Biochemist: The site on this DUF3572 family protein from Sphingosinicellaceae mixes greasy helical side chains with charged ones, next to an acidic loop. How does a nanobody cover the hydrocarbon while satisfying the charges?

Target: MGQGGHERTAPPAEGAANEAWDVLMLRALAVIVAEEHLRSRFLALTGYTPHDLVARAGRPDLRHAVADFLAGHEPDLRFVAARLGLEPRRLCAPC

Starting nanobody: QVKLQESGGGLVQPGESLTLSCAVSVRLPSIYLSGWYRQAPGKQREMVASISGDGTTKYLDSVKGRFTVSRDNTKNTVKLQMNSLKPEDTAIYYCNAIGTYSGILGEYWGQGTQVTVSS

Co-folded model of the target and the binder:
Amino acid sequence: MGQGGHERTAPPAEGAANEAWDVLMLRALAVIVAEEHLRSRFLALTGYTPHDLVARAGRPDLRHAVADFLAGHEPDLRFVAARLGLEPRRLCAPC
Amino acid sequence: QVKLQESGGGLVQPGESLTLSCAVSVRLPSIYLSGWYRQAPGKQREMVASISGDGTTKYLDSVKGRFTVSRDNTKNTVKLQMNSLKPEDTAIYYCNAIGTYSGILGEYWGQGTQVTVSS
Repeated sequence: MGQGGHERTAPPAEGAANEAWDVLMLRALAVIVAEEHLRSRFLALTGYTPHDLVARAGRPDLRHAVADFLAGHEPDLRFVAARLGLEPRRLCAPC
Repeated sequence: QVKLQESGGGLVQPGESLTLSCAVSVRLPSIYLSGWYRQAPGKQREMVASISGDGTTKYLDSVKGRFTVSRDNTKNTVKLQMNSLKPEDTAIYYCNAIGTYSGILGEYWGQGTQVTVSS
């Protein structure tokens, strides 16, 4: 029946050409939260609490913290970009 | 556990309308963004329409005035009304939601529904 890699799970998140920066940061945050090692490092570096990741997900300060986190950690940037199906520059312009 | 299921796709002629619906299997206490993406063979995926937690909508330029996204939190559904369909709208349409479940932020995708507008 199915031949491709997408039928049983959500399709890989492929980058959309028209996604706004605030949407990309929210999607990146969702990836960070889903991966325990990224979540732990993000919390340790930023000082946010686990509650903040839920309560503040739509706020500009958290979006900027995500951007700073990705800009400072190339392996994490590449991991998140791959999970979103994007070139790393889409998530980090100065990179 | 959280599943998104699209319905309402099909084959139509130019100028006709379709309504896509996306059912979310459980209530999400907080939804920050939801909406619709599409992808045609050989093309990049596009964000077609989105609706944020506060109800703000945004649309791909080529669908403005023809497509309308809406969300009904009491029914756990997101809908895309597609009017004046064109062959260029032919694609697989995916619903997407970013929200919390069990205190955890997540991003969720449907499996996609085909929309084909005959040429």

Structural biologist: All structures and binding effects here are computed from models, not measured. Numbering runs sequentially along each chain, without an antibody scheme. Initially, the binder's CDR1 and CDR3 loops lie against the target's helices, while its framework meets the loop. Each change is made in the binder and compared with the incumbent, the best design so far.

Biochemist: What happens to binding with Ile104Leu in CDR3?

Structural biologist: It probably stays level, so the starting design remains. Isoleucine only grazes the target's Val33 and Val54. Leucine settles against that Val33, but framework contacts with the target's Pro11 disappear, perhaps cancelling the gain.

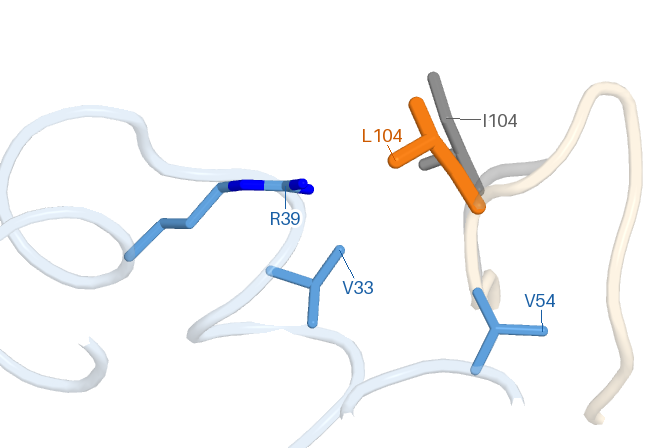
Ile104Leu near target Val33, Arg39 and Val54, with the old side chain gray, the new one orange and target residues blue. Dashes in these pictures mark polar contacts in a single prediction; the text follows the consensus of the predictions, so the two can differ.

Biochemist: If the incumbent acquires Tyr32Arg in CDR1, plus Thr100Leu and Glu107Phe in CDR3, which way does binding move?

Structural biologist: Sharply downward, most likely, with no reliable bound arrangement. In the incumbent, Tyr32 hydrogen-bonds to the backbone of target Val54, Thr100 rests on that valine, and Glu107 forms a salt bridge with target Arg27. Phenylalanine cannot supply that charge, but the blame cannot be divided among the changes.

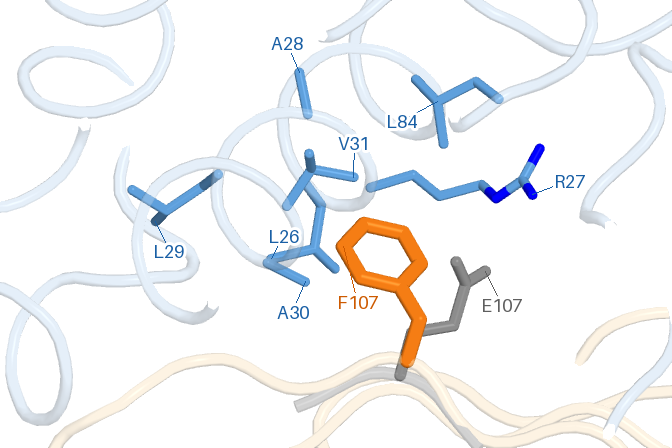
Glu107Phe, overlaid on the earlier pose, near target residues including Leu26, Arg27 and Ala30.

Biochemist: Suppose Ile98Ser goes into CDR3. What follows?

Structural biologist: Predicted binding falls steeply, and no convincing complex emerges. Ile98 lies against the target's Leu26 and Arg27, whose stem is also hydrocarbon. A small, polar serine presumably leaves that surface uncovered.

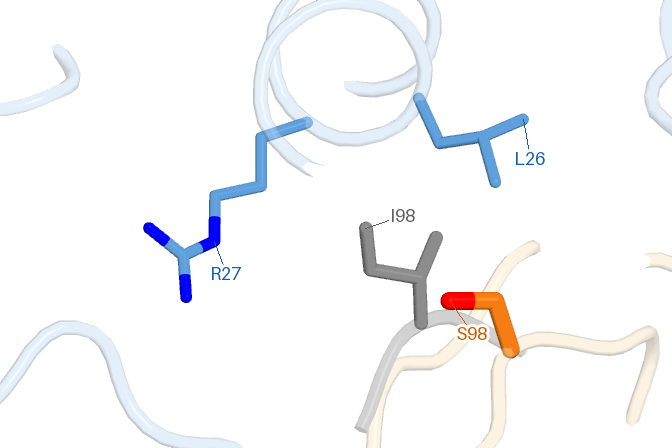
Ile98Ser beside target Leu26 and Arg27.

Biochemist: Is the Ile98Leu variant a stronger binder than the incumbent?

Structural biologist: No, it is predicted to be weaker. Leucine still meets the target's Leu26 and Arg27, but the binder's Leu105 loses touch with target Ala57. Since the isomers differ in branching, shape seems to matter alongside hydrophobicity.

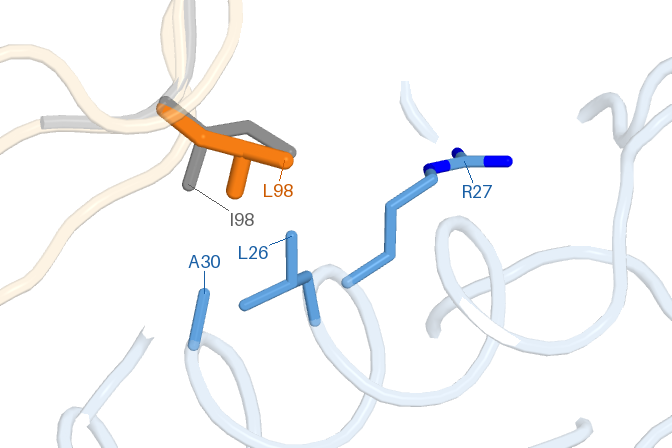
Ile98Leu beside target Leu26, Arg27 and Ala30.

Biochemist: What does Lys58Arg in CDR2 do to binding?

Structural biologist: It probably improves it, and this becomes the incumbent. Lysine hardly reaches the target's Asp22, whereas arginine forms a salt bridge, plausibly through its longer reach and broad guanidinium group. The binder's Tyr32 also gains target Leu26, and its Arg45 hydrogen-bonds to the backbone of target Pro11, although its Trp109 leaves that proline.

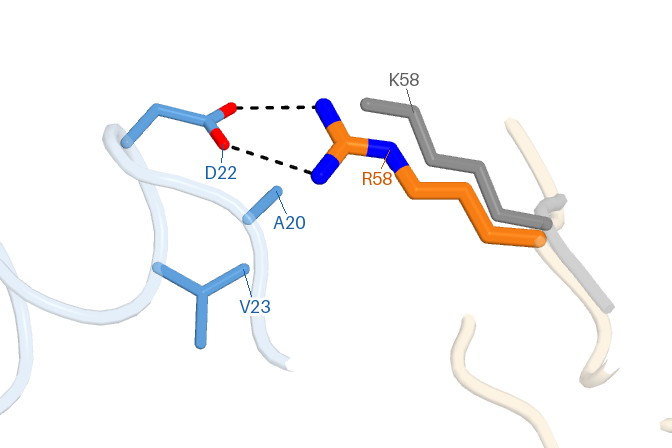
Lys58Arg with target Ala20, Asp22 and Val23.

Biochemist: Where would Asp54Glu, also in CDR2, send binding?

Structural biologist: Probably nowhere, so it is not kept. Neither acid makes a lasting target contact. The bond from binder Arg45 to target Pro11 disappears at no apparent cost.

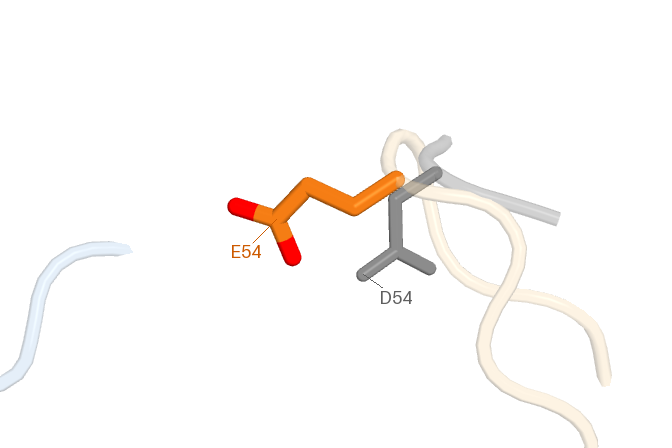
Asp54Glu, with no target residue close enough to draw.

Biochemist: Say we introduce Gly103Arg in CDR3.

Structural biologist: Predicted binding stays put, and so does the incumbent. Like glycine, arginine merely brushes the target's Val54, finding no partner for its charge. The binder shifts and again loses its Arg45 bond.

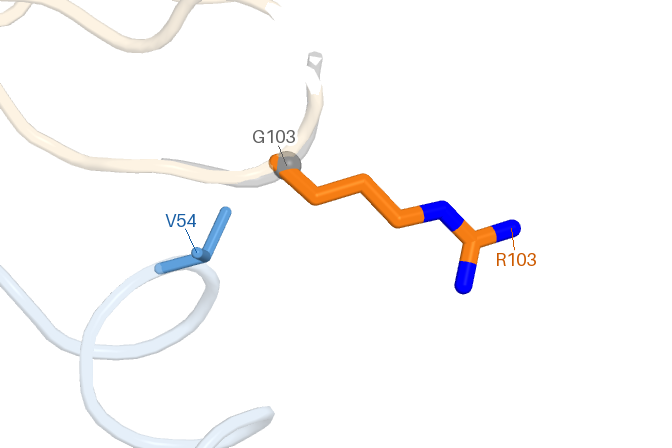
Gly103Arg near target Val54.

Biochemist: Does Ile98Val make a stronger binder?

Structural biologist: No, a weaker one in the prediction. Valine keeps isoleucine's branching but is a carbon shorter, holding the target's Leu26 while losing Arg27. Spanning both appears to matter.

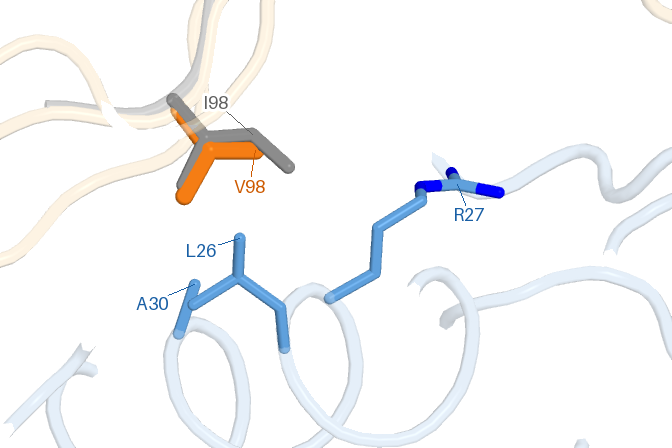
Ile98Val with target Leu26, Arg27 and Ala30.

Biochemist: How does binding respond to Ile104His?

Structural biologist: It probably holds level, and the change is dropped. Histidine skims the target's Val54 and gives up isoleucine's faint touch on target Val33. This position seems to carry little of the interface.

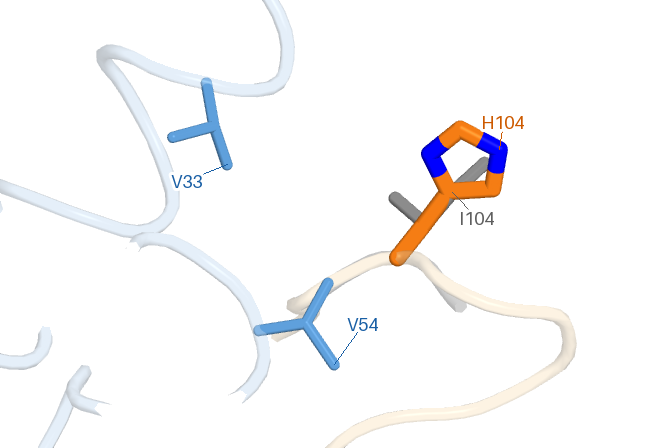
Ile104His near target Val33 and Val54.

Biochemist: With Thr57Ile in CDR2 and Thr100Ser together, which way does binding go?

Structural biologist: Upward, most likely, and both are carried forward. Position 57 has no stable target contact before or after, serine touches target Val54 less than threonine does, and the binder's Arg45 bond is lost. These contacts do not explain the gain, and neither change can claim it alone.

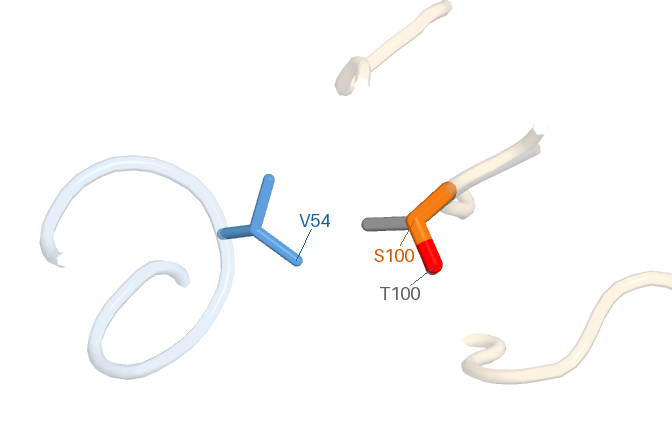
Thr100Ser beside target Val54.

Biochemist: Suppose the binder takes Ile98Glu.

Structural biologist: Expected binding drops severely, without a dependable pose. Glutamate might seem a partner for the target's Arg27, but it replaces isoleucine's contact with Leu26 too. Burying a carboxylate against that leucine is probably costly.

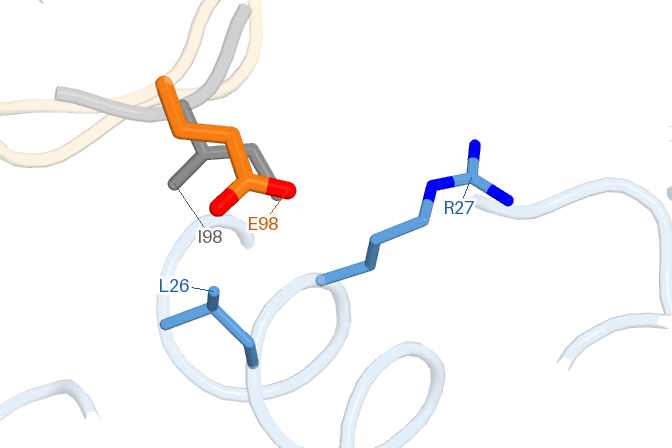
Ile98Glu, overlaid on the earlier pose, beside target Leu26 and Arg27.

Biochemist: Is the Leu105Ile variant, changed in CDR3, stronger than the incumbent?

Structural biologist: Yes, it is predicted to be stronger, and it takes over. Leucine contacts the target's Leu29, Ala30, Val33 and Ala57. With isoleucine the binder shifts, and the side chain keeps Ala30 while reaching Leu53 and Val54. Branching nearer the backbone may fit better between these helices.

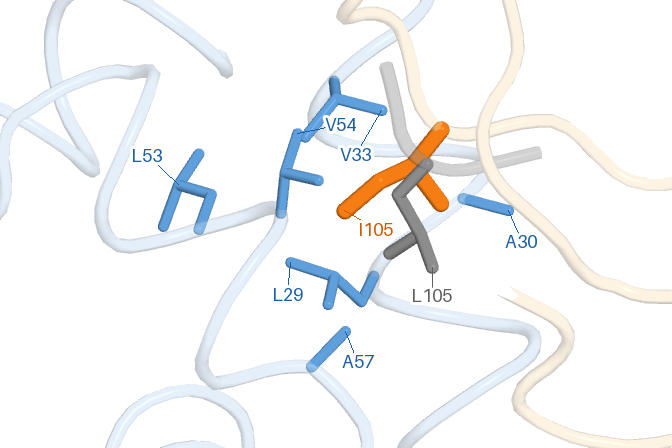
Leu105Ile among target Leu29, Ala30, Val33, Leu53, Val54 and Ala57.

Biochemist: What happens with Ser100Gly?

Structural biologist: Binding probably deteriorates. In the incumbent, serine now rests on the target's Val54, which glycine scarcely touches. The pose moves, bringing binder Tyr32 onto that valine and binder Ile105 onto target Leu29, yet this does not compensate. The lost contact or a floppier loop could be responsible.

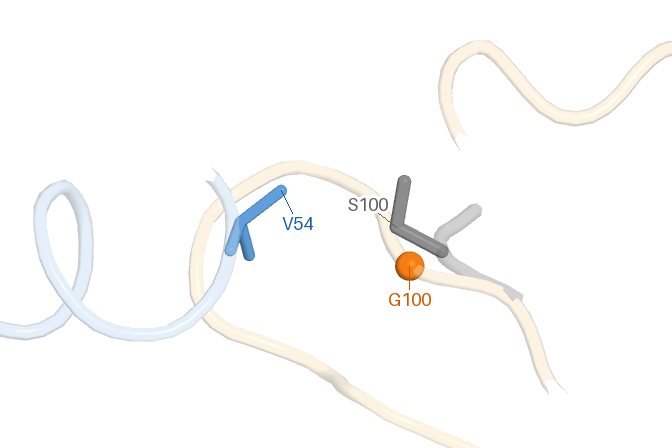
Ser100Gly beside target Val54.

Biochemist: If the incumbent gains Leu33Val in CDR1, along with Gly103Tyr and Glu107Asp, where does binding head?

Structural biologist: Most likely upward, giving a new incumbent. Valine keeps the target's Val23 and adds Leu26, tyrosine reaches target His51, and the shorter aspartate preserves the salt bridge with target Arg27. Elsewhere, binder Tyr37 hydrogen-bonds to that arginine, binder Gln44 bonds to the backbone of target Gly15, and binder Arg58 meets target Ala20. The credit belongs to the set.

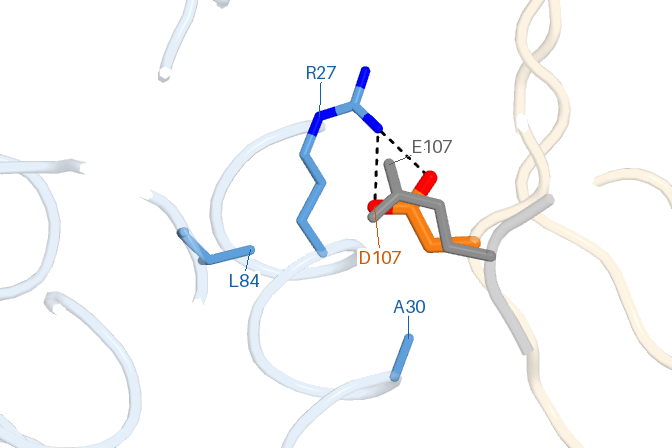
Glu107Asp with target Arg27, Ala30 and Leu84.

Biochemist: Say Ile105Ser is introduced.

Structural biologist: Predicted binding decreases greatly. Serine keeps the target's Ala30 but abandons Leu29, Leu53 and Val54. In a shifted pose it hydrogen-bonds to the backbone of target Gly5, Glu7 and Ala30, while the binder's Tyr32, Gln44 and Arg45 lose their bonds to the target backbone. New polar contacts seem a poor substitute for buried hydrocarbon.

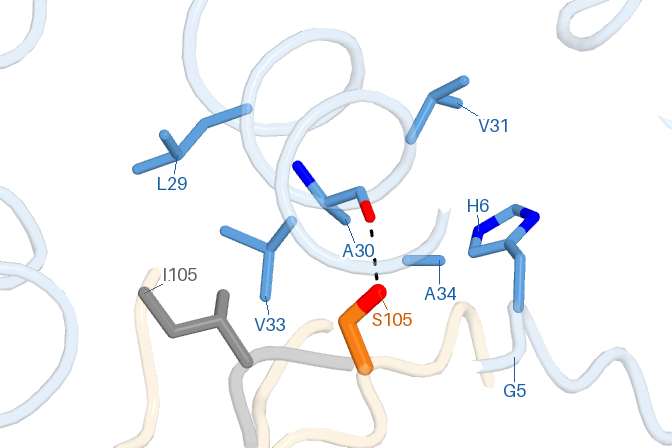
Ile105Ser near target residues including Gly5, Leu29 and Ala30.

Biochemist: Is the binder stronger with the reversal Val33Leu?

Structural biologist: No, it is predicted to be equivalent, so valine stays. Leucine holds the target's Val23 and loses Leu26. That suggests the earlier combined gain owes little to position 33, though it does not separate Tyr103 from Asp107.

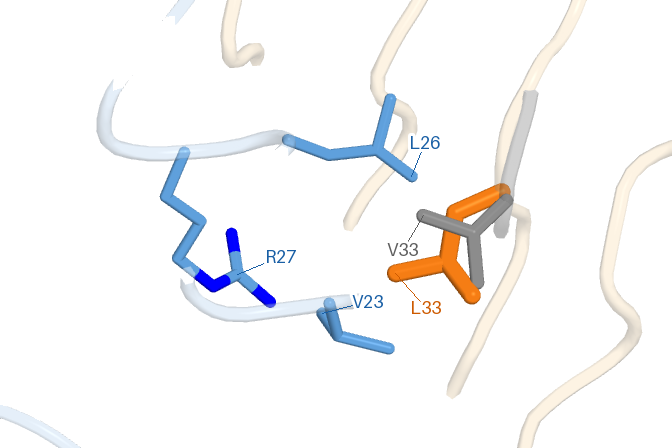
Val33Leu with target Val23, Leu26 and Arg27.

Biochemist: What do Tyr32Arg, Asn96Leu in CDR3, and Ser100Asp do together?

Structural biologist: Binding probably deteriorates badly, and no trustworthy complex forms. The changes remove Tyr32's ring from the target's Leu26 and Ala57, eliminate Asn96's hydrogen bond to target Arg27, and put a charge where serine meets target Val54. Both variants containing Arg32 fare poorly, which is suggestive, but neither isolates it.

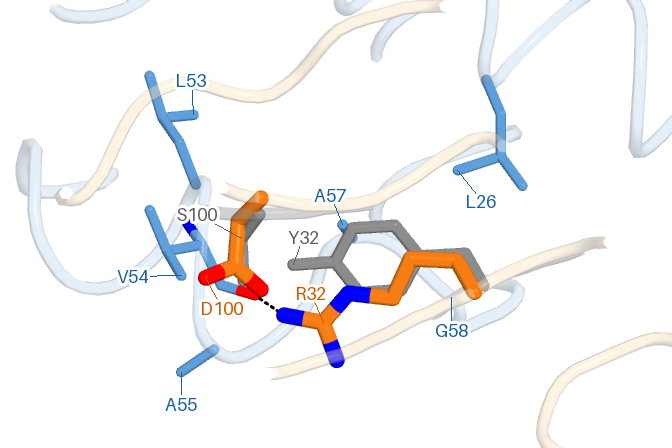
Tyr32Arg and Ser100Asp near target residues including Leu26, Val54 and Ala57.

Biochemist: Which way would Ser52Pro in CDR2 move binding?

Structural biologist: It probably stays flat, leaving the incumbent in place. Serine only brushes the target's Asp22 and proline makes no persistent contact, so there appears to be little to lose.

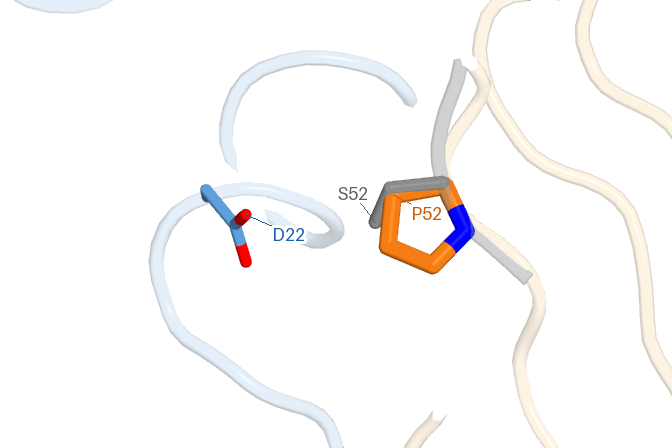
Ser52Pro near target Asp22.

Biochemist: Suppose Tyr32Phe, Ile98Phe and Ile105Val go in together.

Structural biologist: Predicted binding decreases. Phe32 lacks the hydroxyl and loses the bond to the backbone of target Val54. On the target, Phe98 trades Arg27 for Ala30, while Val105 gives up Ala30 and Leu53 and gains Val33. The binder's own Val33 also leaves target Leu26. Staying hydrophobic seems insufficient, though no single change can be blamed.

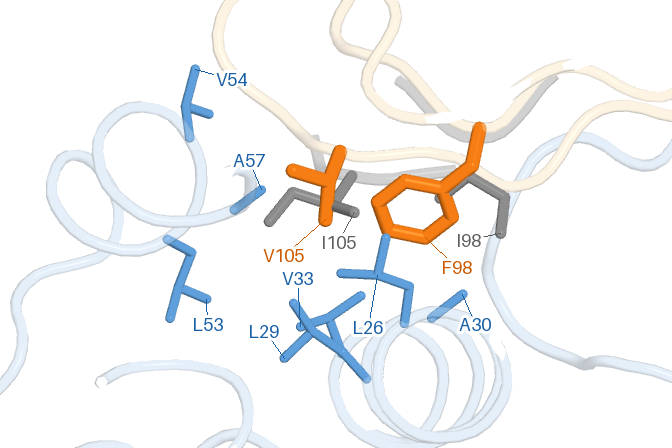
Ile105Val and Ile98Phe among target residues including Leu26, Ala30, Leu53 and Val54.

Biochemist: Which design comes out best overall?

Structural biologist: The one carrying Leu33Val, Thr57Ile, Lys58Arg, Thr100Ser, Gly103Tyr, Leu105Ile and Glu107Asp. It is predicted to bind far better than the start, with a confidently modelled interface.

Final nanobody: QVKLQESGGGLVQPGESLTLSCAVSVRLPSIYVSGWYRQAPGKQREMVASISGDGTIRYLDSVKGRFTVSRDNTKNTVKLQMNSLKPEDTAIYYCNAIGSYSYIIGDYWGQGTQVTVSS

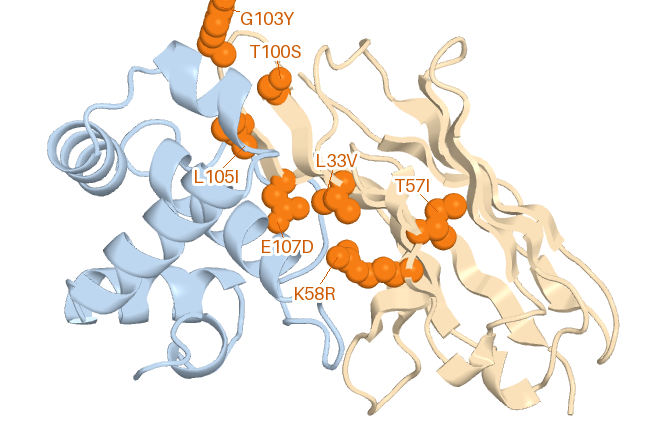
The final complex, with the target pale blue, the binder pale orange and side chains that differ from the start as orange spheres.

Biochemist: So what does this target want from a binder?

Structural biologist: The predictions favor well-fitted hydrocarbon with polar partners around it. Isoleucine is preferred at binder position 98, across target Leu26 and Arg27, and at 105, against target Leu29, Ala30, Leu53 and Val54. Arginine at 58 pairs with target Asp22, and serine at 100 does better than glycine.

With less direct evidence, they favor keeping the binder's Tyr32 for its ring and hydroxyl, Tyr103 against target His51, and Asn96 and an acid at 107 around target Arg27. Framework residues Tyr37, Gln39, Gln44, Arg45 and Met47 hydrogen-bond along the target's loop. Binder positions 33, 52, 54 and 104 tolerate the alternatives tried.

The clearest things to avoid are serine at 98 or 105 and glutamate at 98, and even leucine or valine at 98 is predicted to weaken binding.